# A minibinder on the surface of plant RPABC3

The surface this binder covers is a patch of β-sheet bordered by loops and short helical segments, with aromatic and acidic side chains interspersed. It belongs to RPABC3 of green plants, a subunit shared by DNA-directed RNA polymerases I, II and III. The 94-residue minibinder meets it with three strands, a helix and several loops.

Target sequence: MSKSQVLEDIFEVQEKDPDGKKFDKVSRIKARSDLYEMDLVLDINVDVFPVEVGDKLVICLANTLNLDGTPSSATFDASFVSGKRTLMDNFDYVMHGKVFKFKDNSSSGQLKADVYVSYGGLLMQLTGDPKRLEDLDVDQNIYLLVRKV

Starting binder sequence: SEEEELLDKWLEEIAKNLSPEEKKIFRKVVEKIKKDEELREELIKILKFEGYPPINVQIMRKGEIVFGVFYYNPEGERYFLILARIPVDFEESQ

Computed backbone of the complex, before any changes:
């Protein structure tokens, strides 16, 4: 993992729109990590990035898009427009967002944390081992980078 | 008008934190909004009832940036309004 990356894992899509609702252009997917047994709920624009049950996605969370780890803009960071190599070079779907909620529930005898991110209104919920999620802090800007395996 | 002021203020708040390069791209978004009367009217309705929603920015396959707004209608259903799709040509950088 590069020093800009907080998390990278492969998630298999288990469900698409499980509530039976379809919102225009956006689907909610539920996916599960192969390796670290994390659960993901993610709103994704399936009009521009189609996703189906059974797809395997590489999901990367990064606090900067810069390969050297220096801070990115606190927005969408358009540096790739000028030809600069960034973390985005290896991914197909990128969103900028902010961590808005962290729940650590170790007092119940569970080794679980829930992290919630908003990407301009698109929700992500990531549930897993607190050790895997400990570098995500409330109000932290974060980039979601996705590609299909 | 008050409606146009509301829209202008929202767009100014978004632009506040953008780099000069990002502002160049965002000006294209503003132009598309202002040229499309139906989009402007729909967005003003959202601003009047939702306040200042966050703007969603998606970078899709090398060279396209999608700007949109997620909002809830009065029935609580979630919608995504595309404001602009901005093609990005790496040769335009110089």
């Amino acid at each position: 993992m590069s020093k800009s990356q907080v998390l990278e894992d492969i998630f298999e899509v288990q469900e698409k729109d499980p509530d039976g609702k379809k919102f225009d252009k956006v689907s909610r997917i539920k996916a599960r990590s192969d390796l670290y047994e994390m659960d993901l709920v993610l709103d994704i624009n399936v009009d521009v990035f189609p996703v189906e049950v059974g797809d395997k996605l590489v999901i990367c969370l990064a606090n900067t898009l810069n390969l050297d780890g220096t801070p990115s803009s606190a927005t969408f960071d358009a540096s790739f427009v000028s030809g600069k190599r960034t973390l985005m070079d290896n991914f197909d779907y990128v969103m900028h967002g902010k961590v808005f909620k962290f729940k650590d529930n170790s007092s119940s005898g569970q080794l679980k944390a829930d992290v919630y991110v908003s990407y301009g209104g698109l929700l992500m919920q990531l549930t897993g081992d607190p050790k895997r999620l400990e570098d995500l802090d409330v109000d932290q800007n974060i980039y979601l980078l996705v590609r299909k395996v | 008008s008050e409606e146009e002021e509301l829209l202008d203020k929202w767009l100014e708040e978004i632009a506040k934190n953008l780099s000069p390069e990002e502002k160049k791209i965002f000006r294209k978004v503003v132009e598309k909004i202002k040229k499309d009367e139906e989009l402007r009217e729909e967005l003003i309705k959202i601003l009047k009832f939702e306040g200042y929603p966050p703007i969603n920015v998606q970078i899709m396959r090398k060279g396209e940036i999608v700007f949109g707004v997620f909002y809830y209608n009065p029935e609580g259903e979630r919608y995504f309004l595309i404001l602009a799709r901005i093609p990005v040509d790496f040769e335009e950088s110089q």

All structures here are predicted, and each effect on binding is computed from those models rather than measured. Every round mutates the working design, the best variant so far, and is compared with it. Target residues are labelled as such, and all others belong to the binder.

## 1. Ile82Thr

Ile82Thr, in the third strand, raises predicted affinity. Isoleucine rests against target Lys25, whereas threonine hardly reaches it, and elsewhere Leu18 gains contact with target Phe76. A smaller, polar side chain may be a better neighbour for the charged lysine. The mutation enters the working design.

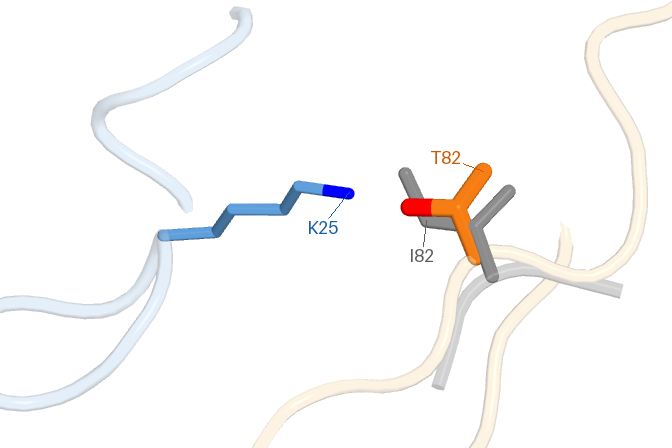
Ile82Thr beside target Lys25, with the old side chain gray, the new one orange and target residues blue. Each close-up shows one of several predicted models, with close polar atoms joined by dashes; the text follows the consensus of the predictions, so the two can differ.

## 2. Glu21Ile + Phe67Ser

With Glu21Ile + Phe67Ser, predicted affinity falls sharply, and the binder can no longer be placed reliably. Glu21, in the second helix, only brushes target Ala78, Ser79 and Ser82, while Phe67, in the second strand, lies against target Phe76. Losing that aromatic pairing is a plausible cause, although the mutations are not tested separately. Neither is kept.

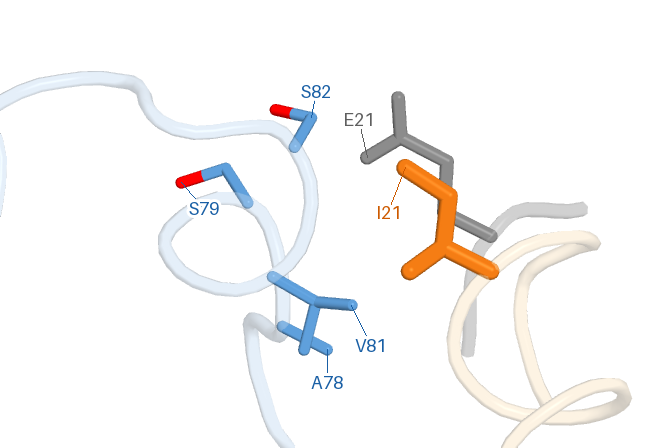
Glu21Ile with target Ala78, Ser79, Val81 and Ser82.

## 3. Glu21His

Glu21His leaves predicted binding essentially unchanged. Like glutamate, histidine stays at the fringe of the interface, grazing only target Ala78, so neither side chain seems to contribute much. A new contact between Arg61 and target Asp89 brings no clear benefit, and Glu21 stays.

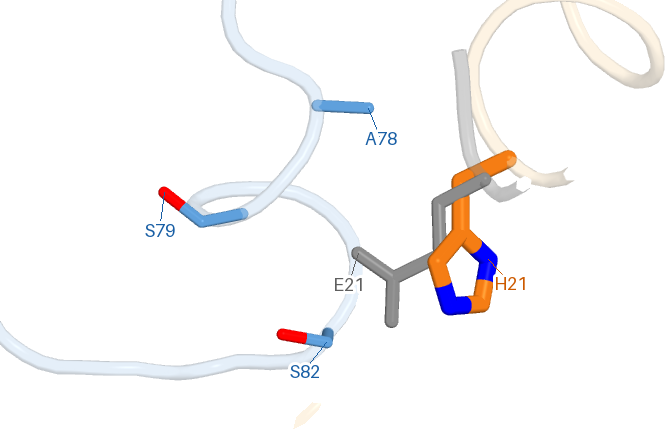
Glu21His near target Ala78, Ser79 and Ser82.

## 4. Arg78Leu

Predicted binding is greatly reduced by Arg78Leu. From the third strand, arginine lies against target Phe23 and forms a salt bridge with target Asp43, despite the nearby positive charge of target Arg28. The leucine variant yields no dependable model of the complex. Leucine offers nonpolar surface but cannot pair with a carboxylate, which suggests that charge matters here. Arg78 is retained.

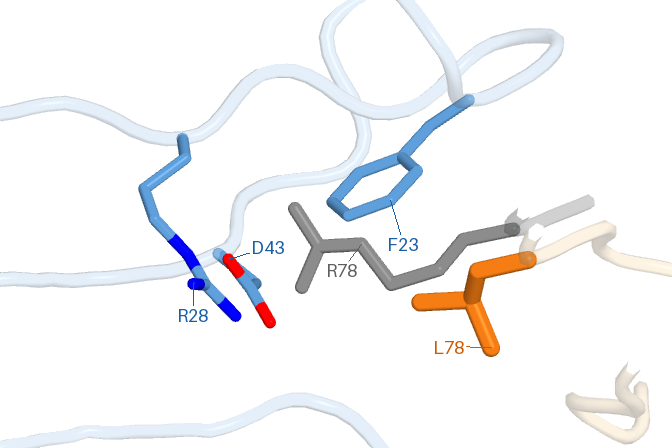
Arg78Leu with target Phe23, Arg28 and Asp43.

## 5. Gln58Phe

Gln58Phe, in the first strand, decreases predicted affinity. The ring preserves glutamine's packing against target Asn45, Tyr93 and Met95 and also reaches target Leu122, but it gives up the hydrogen bond to the asparagine. Although packing grows elsewhere, Glu22 loses hydrogen bonds to target Thr75 and the backbone of target Asp77. The extra bulk may disturb how the binder sits, and the mutation is dropped.

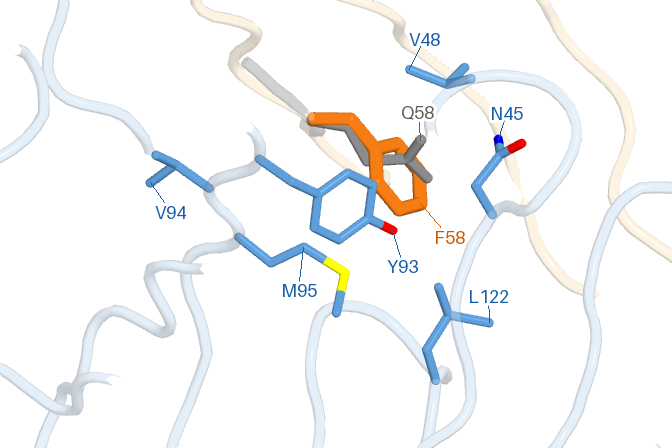
Gln58Phe among target Asn45, Tyr93, Met95 and Leu122.

## 6. Gln58Lys + Phe70Ser

Predicted affinity falls with Gln58Lys + Phe70Ser. Lysine leaves glutamine's partners for target Phe76. In the second strand, serine makes only glancing contacts where phenylalanine covers target Val26, Gly121 and Leu122. The whole binder shifts, and Glu22 loses its hydrogen bond to target Ser73. Either mutation could be responsible, and both are set aside.

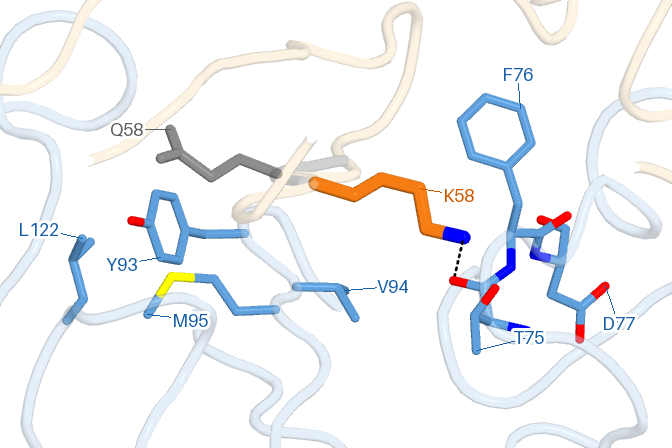
Gln58Lys with target Phe76, Tyr93, Met95 and nearby residues.

## 7. Ile25Phe + Arg78Trp

Ile25Phe + Arg78Trp causes a large decrease in predicted affinity, leaving no trustworthy bound arrangement. In the working design, Ile25 of the second helix touches target Val81, and Arg78 pairs with target Asp43. Tryptophan cannot supply that salt bridge, so the result fits round 4, but the larger ring at position 25 may also interfere. The pair is discarded.

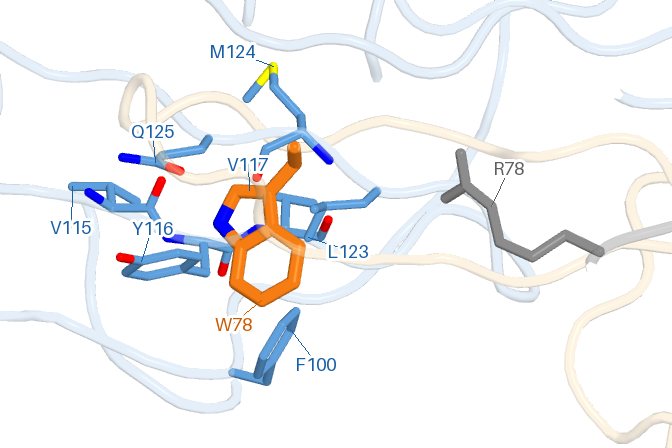
Arg78Trp, with the variant laid onto the earlier design's pose, shown with target residues including Phe100, Tyr116 and Leu123.

## 8. Glu22Lys + Gln94Thr

Under Glu22Lys + Gln94Thr, predicted affinity falls steeply and the binder's position becomes uncertain. Glu22, in the second helix, hydrogen-bonds to target Ser73 and Thr75 and to the backbone of target Asp77 and Ala78. Lysine cannot accept such bonds, even though its charge might seem to suit the aspartate. Since the terminal Gln94 has no lasting target contact, the charge reversal is the likelier cause. Neither mutation is carried forward.

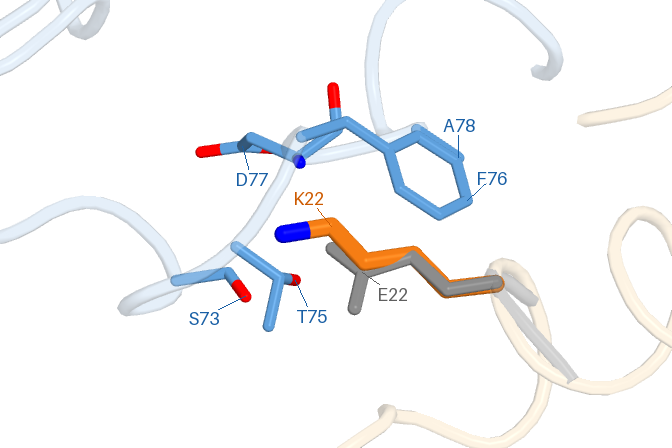
Glu22Lys, with the variant laid onto the earlier design's pose, beside target Ser73, Thr75, Phe76, Asp77 and Ala78.

## 9. Phe80Tyr

Phe80Tyr, in the binder's third strand, greatly increases predicted affinity. The ring still lies against target Val26 and now meets target Lys25 too, while Phe70 trades contact with target Gly121 for target Phe23. The hydroxyl may suit the polar surroundings of this loop, though these modest changes do not fully explain so large a gain. Tyr80 joins the working design.

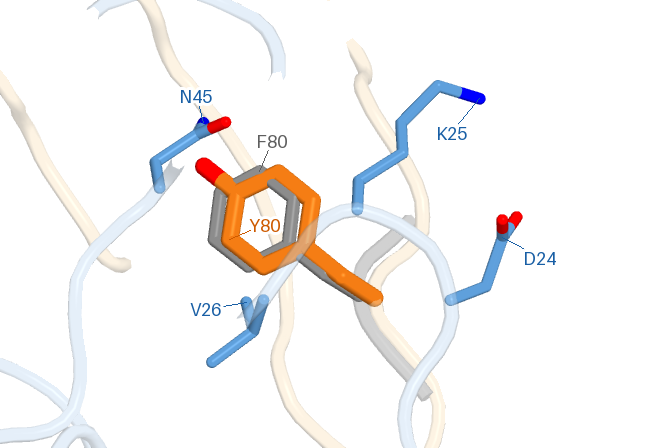
Phe80Tyr with target Asp24, Lys25, Val26 and Asn45.

## 10. Phe70Val + Tyr79Arg

Predicted binding is improved by Phe70Val + Tyr79Arg. Valine keeps contact with target Phe23 and Leu122 and exchanges target Val26 for Gly121. Arg79, in the third strand, only skims target Phe23 and Asp24, but brings a positive charge near the aspartate.

Next to it, Tyr80 gains a backbone hydrogen bond to target Asp24 and packing against target Leu122. The smaller valine may let the sheet settle, and the arginine may add attraction, but their shares cannot be separated here. Both are carried forward.

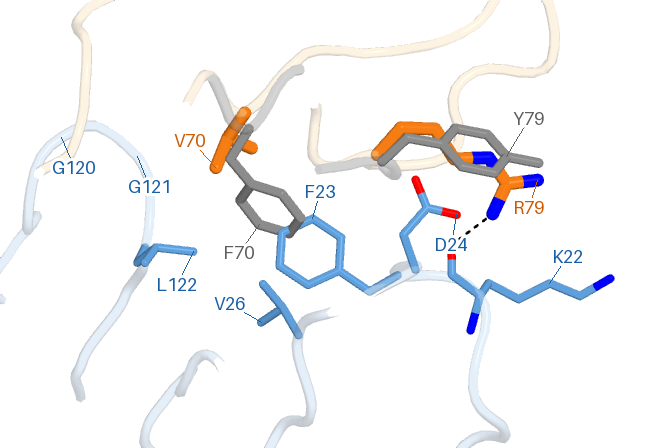
Phe70Val + Tyr79Arg with target Phe23, Asp24, Val26, Gly121 and Leu122.

## 11. Arg78Ile

Arg78Ile lowers predicted affinity. Isoleucine still touches target Phe23, but loses the salt bridge to target Asp43, the hydrogen bond to the backbone of target Gly121 and the contact with target Leu123. The penalty is milder than leucine's on an earlier working design, yet both suggest that nonpolar packing cannot replace arginine's reach and charged tip. Arg78 remains.

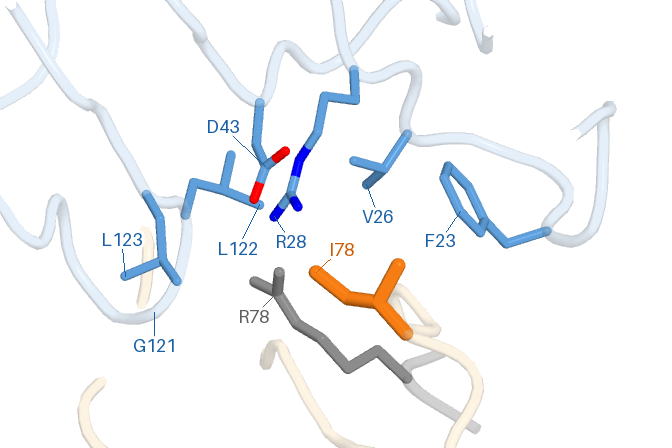
Arg78Ile among target Phe23, Arg28, Asp43, Gly121 and Leu123.

## 12. Tyr80Arg + Val88Gly

Predicted affinity decreases with Tyr80Arg + Val88Gly. Arginine keeps contact with target Val26 but lacks the backbone hydrogen bond to target Asp24 and the packing against target Leu122. In the loop after the third strand, glycine removes the side chain that rests on target Phe80. Both losses may contribute, and the working design stands.

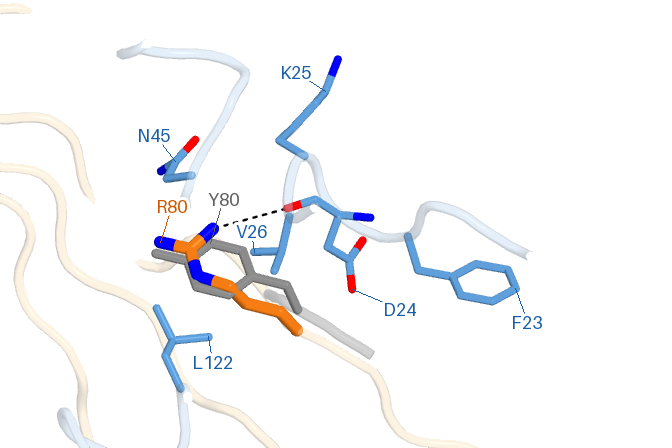
Tyr80Arg with target Asp24, Lys25, Val26 and Leu122.

## 13. Val70Gly

Val70Gly reduces predicted binding severely. Valine fits against target Phe23, Gly121 and Leu122, whereas glycine makes only faint contact with target Gly120. Removing the side chain probably leaves a gap over this hydrophobic patch, and glycine's flexibility may also loosen the strand. Val70 is kept.

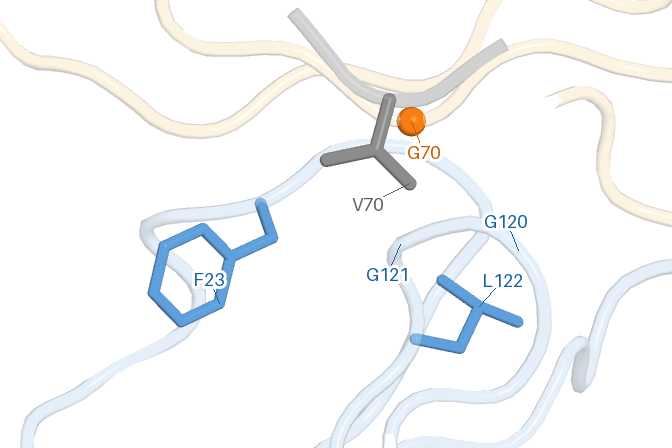
Val70Gly opposite target Phe23, Gly120, Gly121 and Leu122.

## 14. Arg79Glu

With Arg79Glu, predicted affinity falls. Glutamate still grazes target Phe23 but no longer reaches target Asp24, and Tyr80 loses its backbone hydrogen bond to that aspartate. Repulsion between the carboxylates is a reasonable explanation, since charge can act without close packing. New contacts elsewhere, including Glu77 with target Lys22, do not compensate, so Arg79 stays.

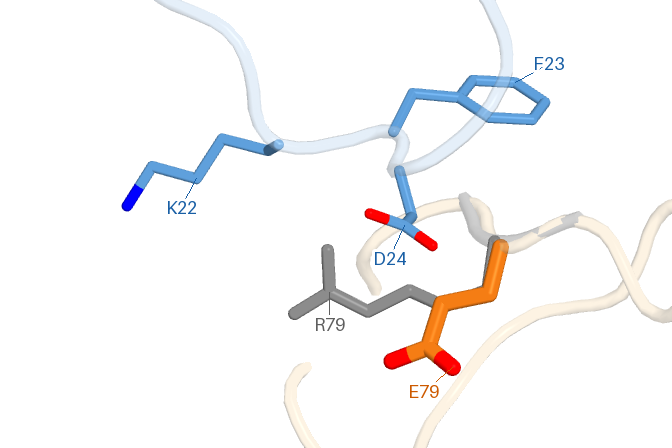
Arg79Glu near target Lys22, Phe23 and Asp24.

## 15. Val66Phe + Thr82Tyr

Val66Phe + Thr82Tyr decreases predicted affinity. Each ring turns a marginal contact into a closer one: Phe66, in the second strand, with target Val48, and Tyr82 with target Lys25. However, Tyr80 loses its links to target Asp24 and Leu122, and Arg85 loses its salt bridge with target Asp47. The added bulk may displace more useful interactions. Neither mutation is adopted.

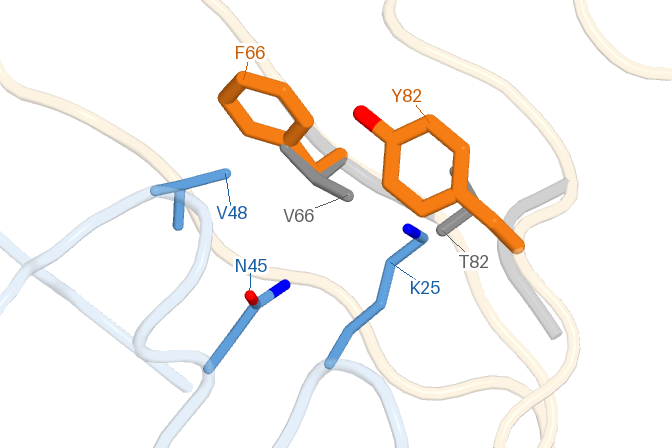
Val66Phe + Thr82Tyr with target Lys25, Asn45 and Val48.

## 16. Tyr80Ile

Predicted binding is reduced by Tyr80Ile. Isoleucine meets target Lys25 and Val26, but the backbone hydrogen bond to target Asp24 and the contact with target Leu122 disappear. Farther away, Arg61 loses its salt bridge with target Asp92. Together with round 9, this suggests that the site favors tyrosine's long, polar-tipped ring over hydrophobic bulk alone. Tyr80 is retained.

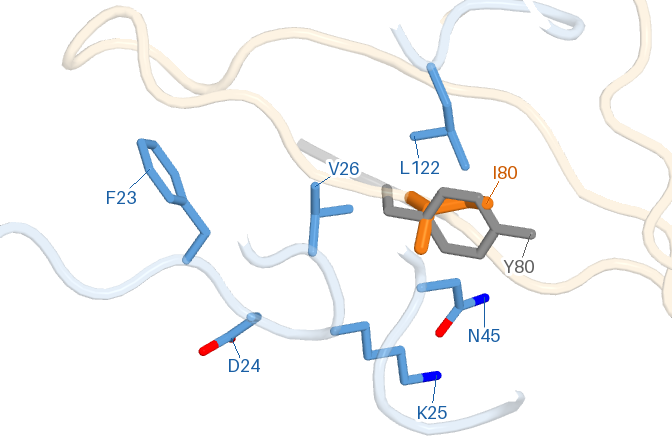
Tyr80Ile beside target Asp24, Lys25, Val26 and Leu122.

## 17. Gln58Val

Predicted affinity holds about level with Gln58Val. Valine gives up both packing and hydrogen bonding with target Asn45 but still rests against target Tyr93 and Met95, while Asn56 rearranges its bonds to the target backbone. Glutamine's hydrogen bond therefore seems dispensable, making bulk the more likely problem in round 5. With no clear gain, the working design keeps Gln58.

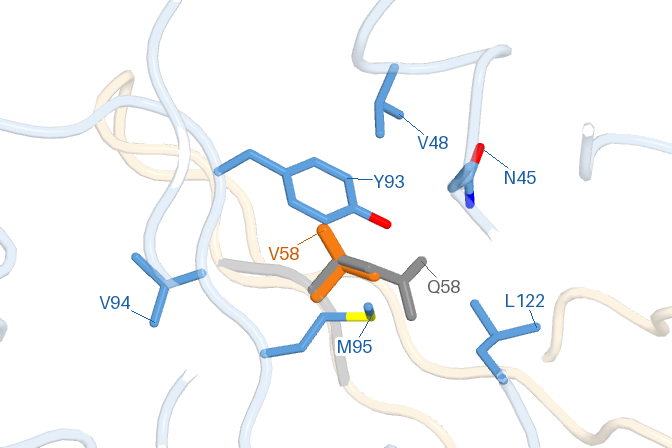
Gln58Val with target Asn45, Tyr93 and Met95.

## 18. Glu22Asp

Glu22Asp has no appreciable effect on predicted binding. The shorter side chain loses hydrogen bonds to target Ser73 and the backbone of target Asp77. It keeps those to target Thr75 and the backbone of target Ala78, along with packing against target Phe76. A carboxylate that holds part of this network appears sufficient. Glu22 remains in place.

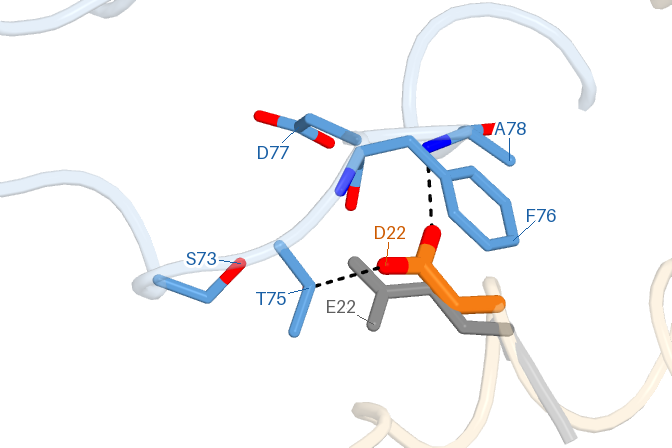
Glu22Asp beside target Ser73, Thr75, Phe76, Asp77 and Ala78.

## The resulting design and what the target favors

The best design overall is the one from round 10, carrying Phe70Val + Tyr79Arg + Phe80Tyr + Ile82Thr. Its predicted affinity is far higher than that of the starting binder, and its interface is modelled with confidence.

Final binder sequence: SEEEELLDKWLEEIAKNLSPEEKKIFRKVVEKIKKDEELREELIKILKFEGYPPINVQIMRKGEIVFGVVYYNPEGERRYLTLARIPVDFEESQ

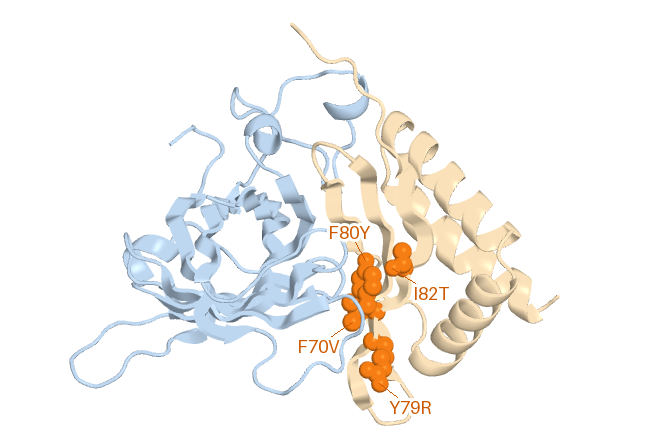
The whole final complex, with the target pale blue, the binder pale orange and side chains that differ from the start as orange spheres.

In the model, Ile59 and Arg61 pair backbone to backbone with target Val94 and Asp92. Leu18, Val57, Ile59, Ile65, Phe67 and Val88 together cover target Phe76 and Phe80. These contacts appear to form the framework of the interface, although none is tested by a single mutation.

Around the target loop bearing Phe23 and Asp24, the predictions favor a compact hydrophobic side chain at binder position 70, arginine at 78 to pair with target Asp43, and tyrosine at 80. They prefer arginine to glutamate at 79 and threonine to isoleucine at 82. Elsewhere, they favor a carboxylate of either length at 22 to accept hydrogen bonds, and they tolerate glutamine or valine at 58.

The predictions disfavor a nonpolar replacement at 78, glycine at 70 and a bulky ring at 58. On the less direct evidence of paired mutations, they also argue against lysine at 22, loss of the side-chain packing at 67 or 88, and large rings at 66 and 82 together. On this surface, added contact is not expected to help when it costs the hydrogen bonds and salt bridges already in place.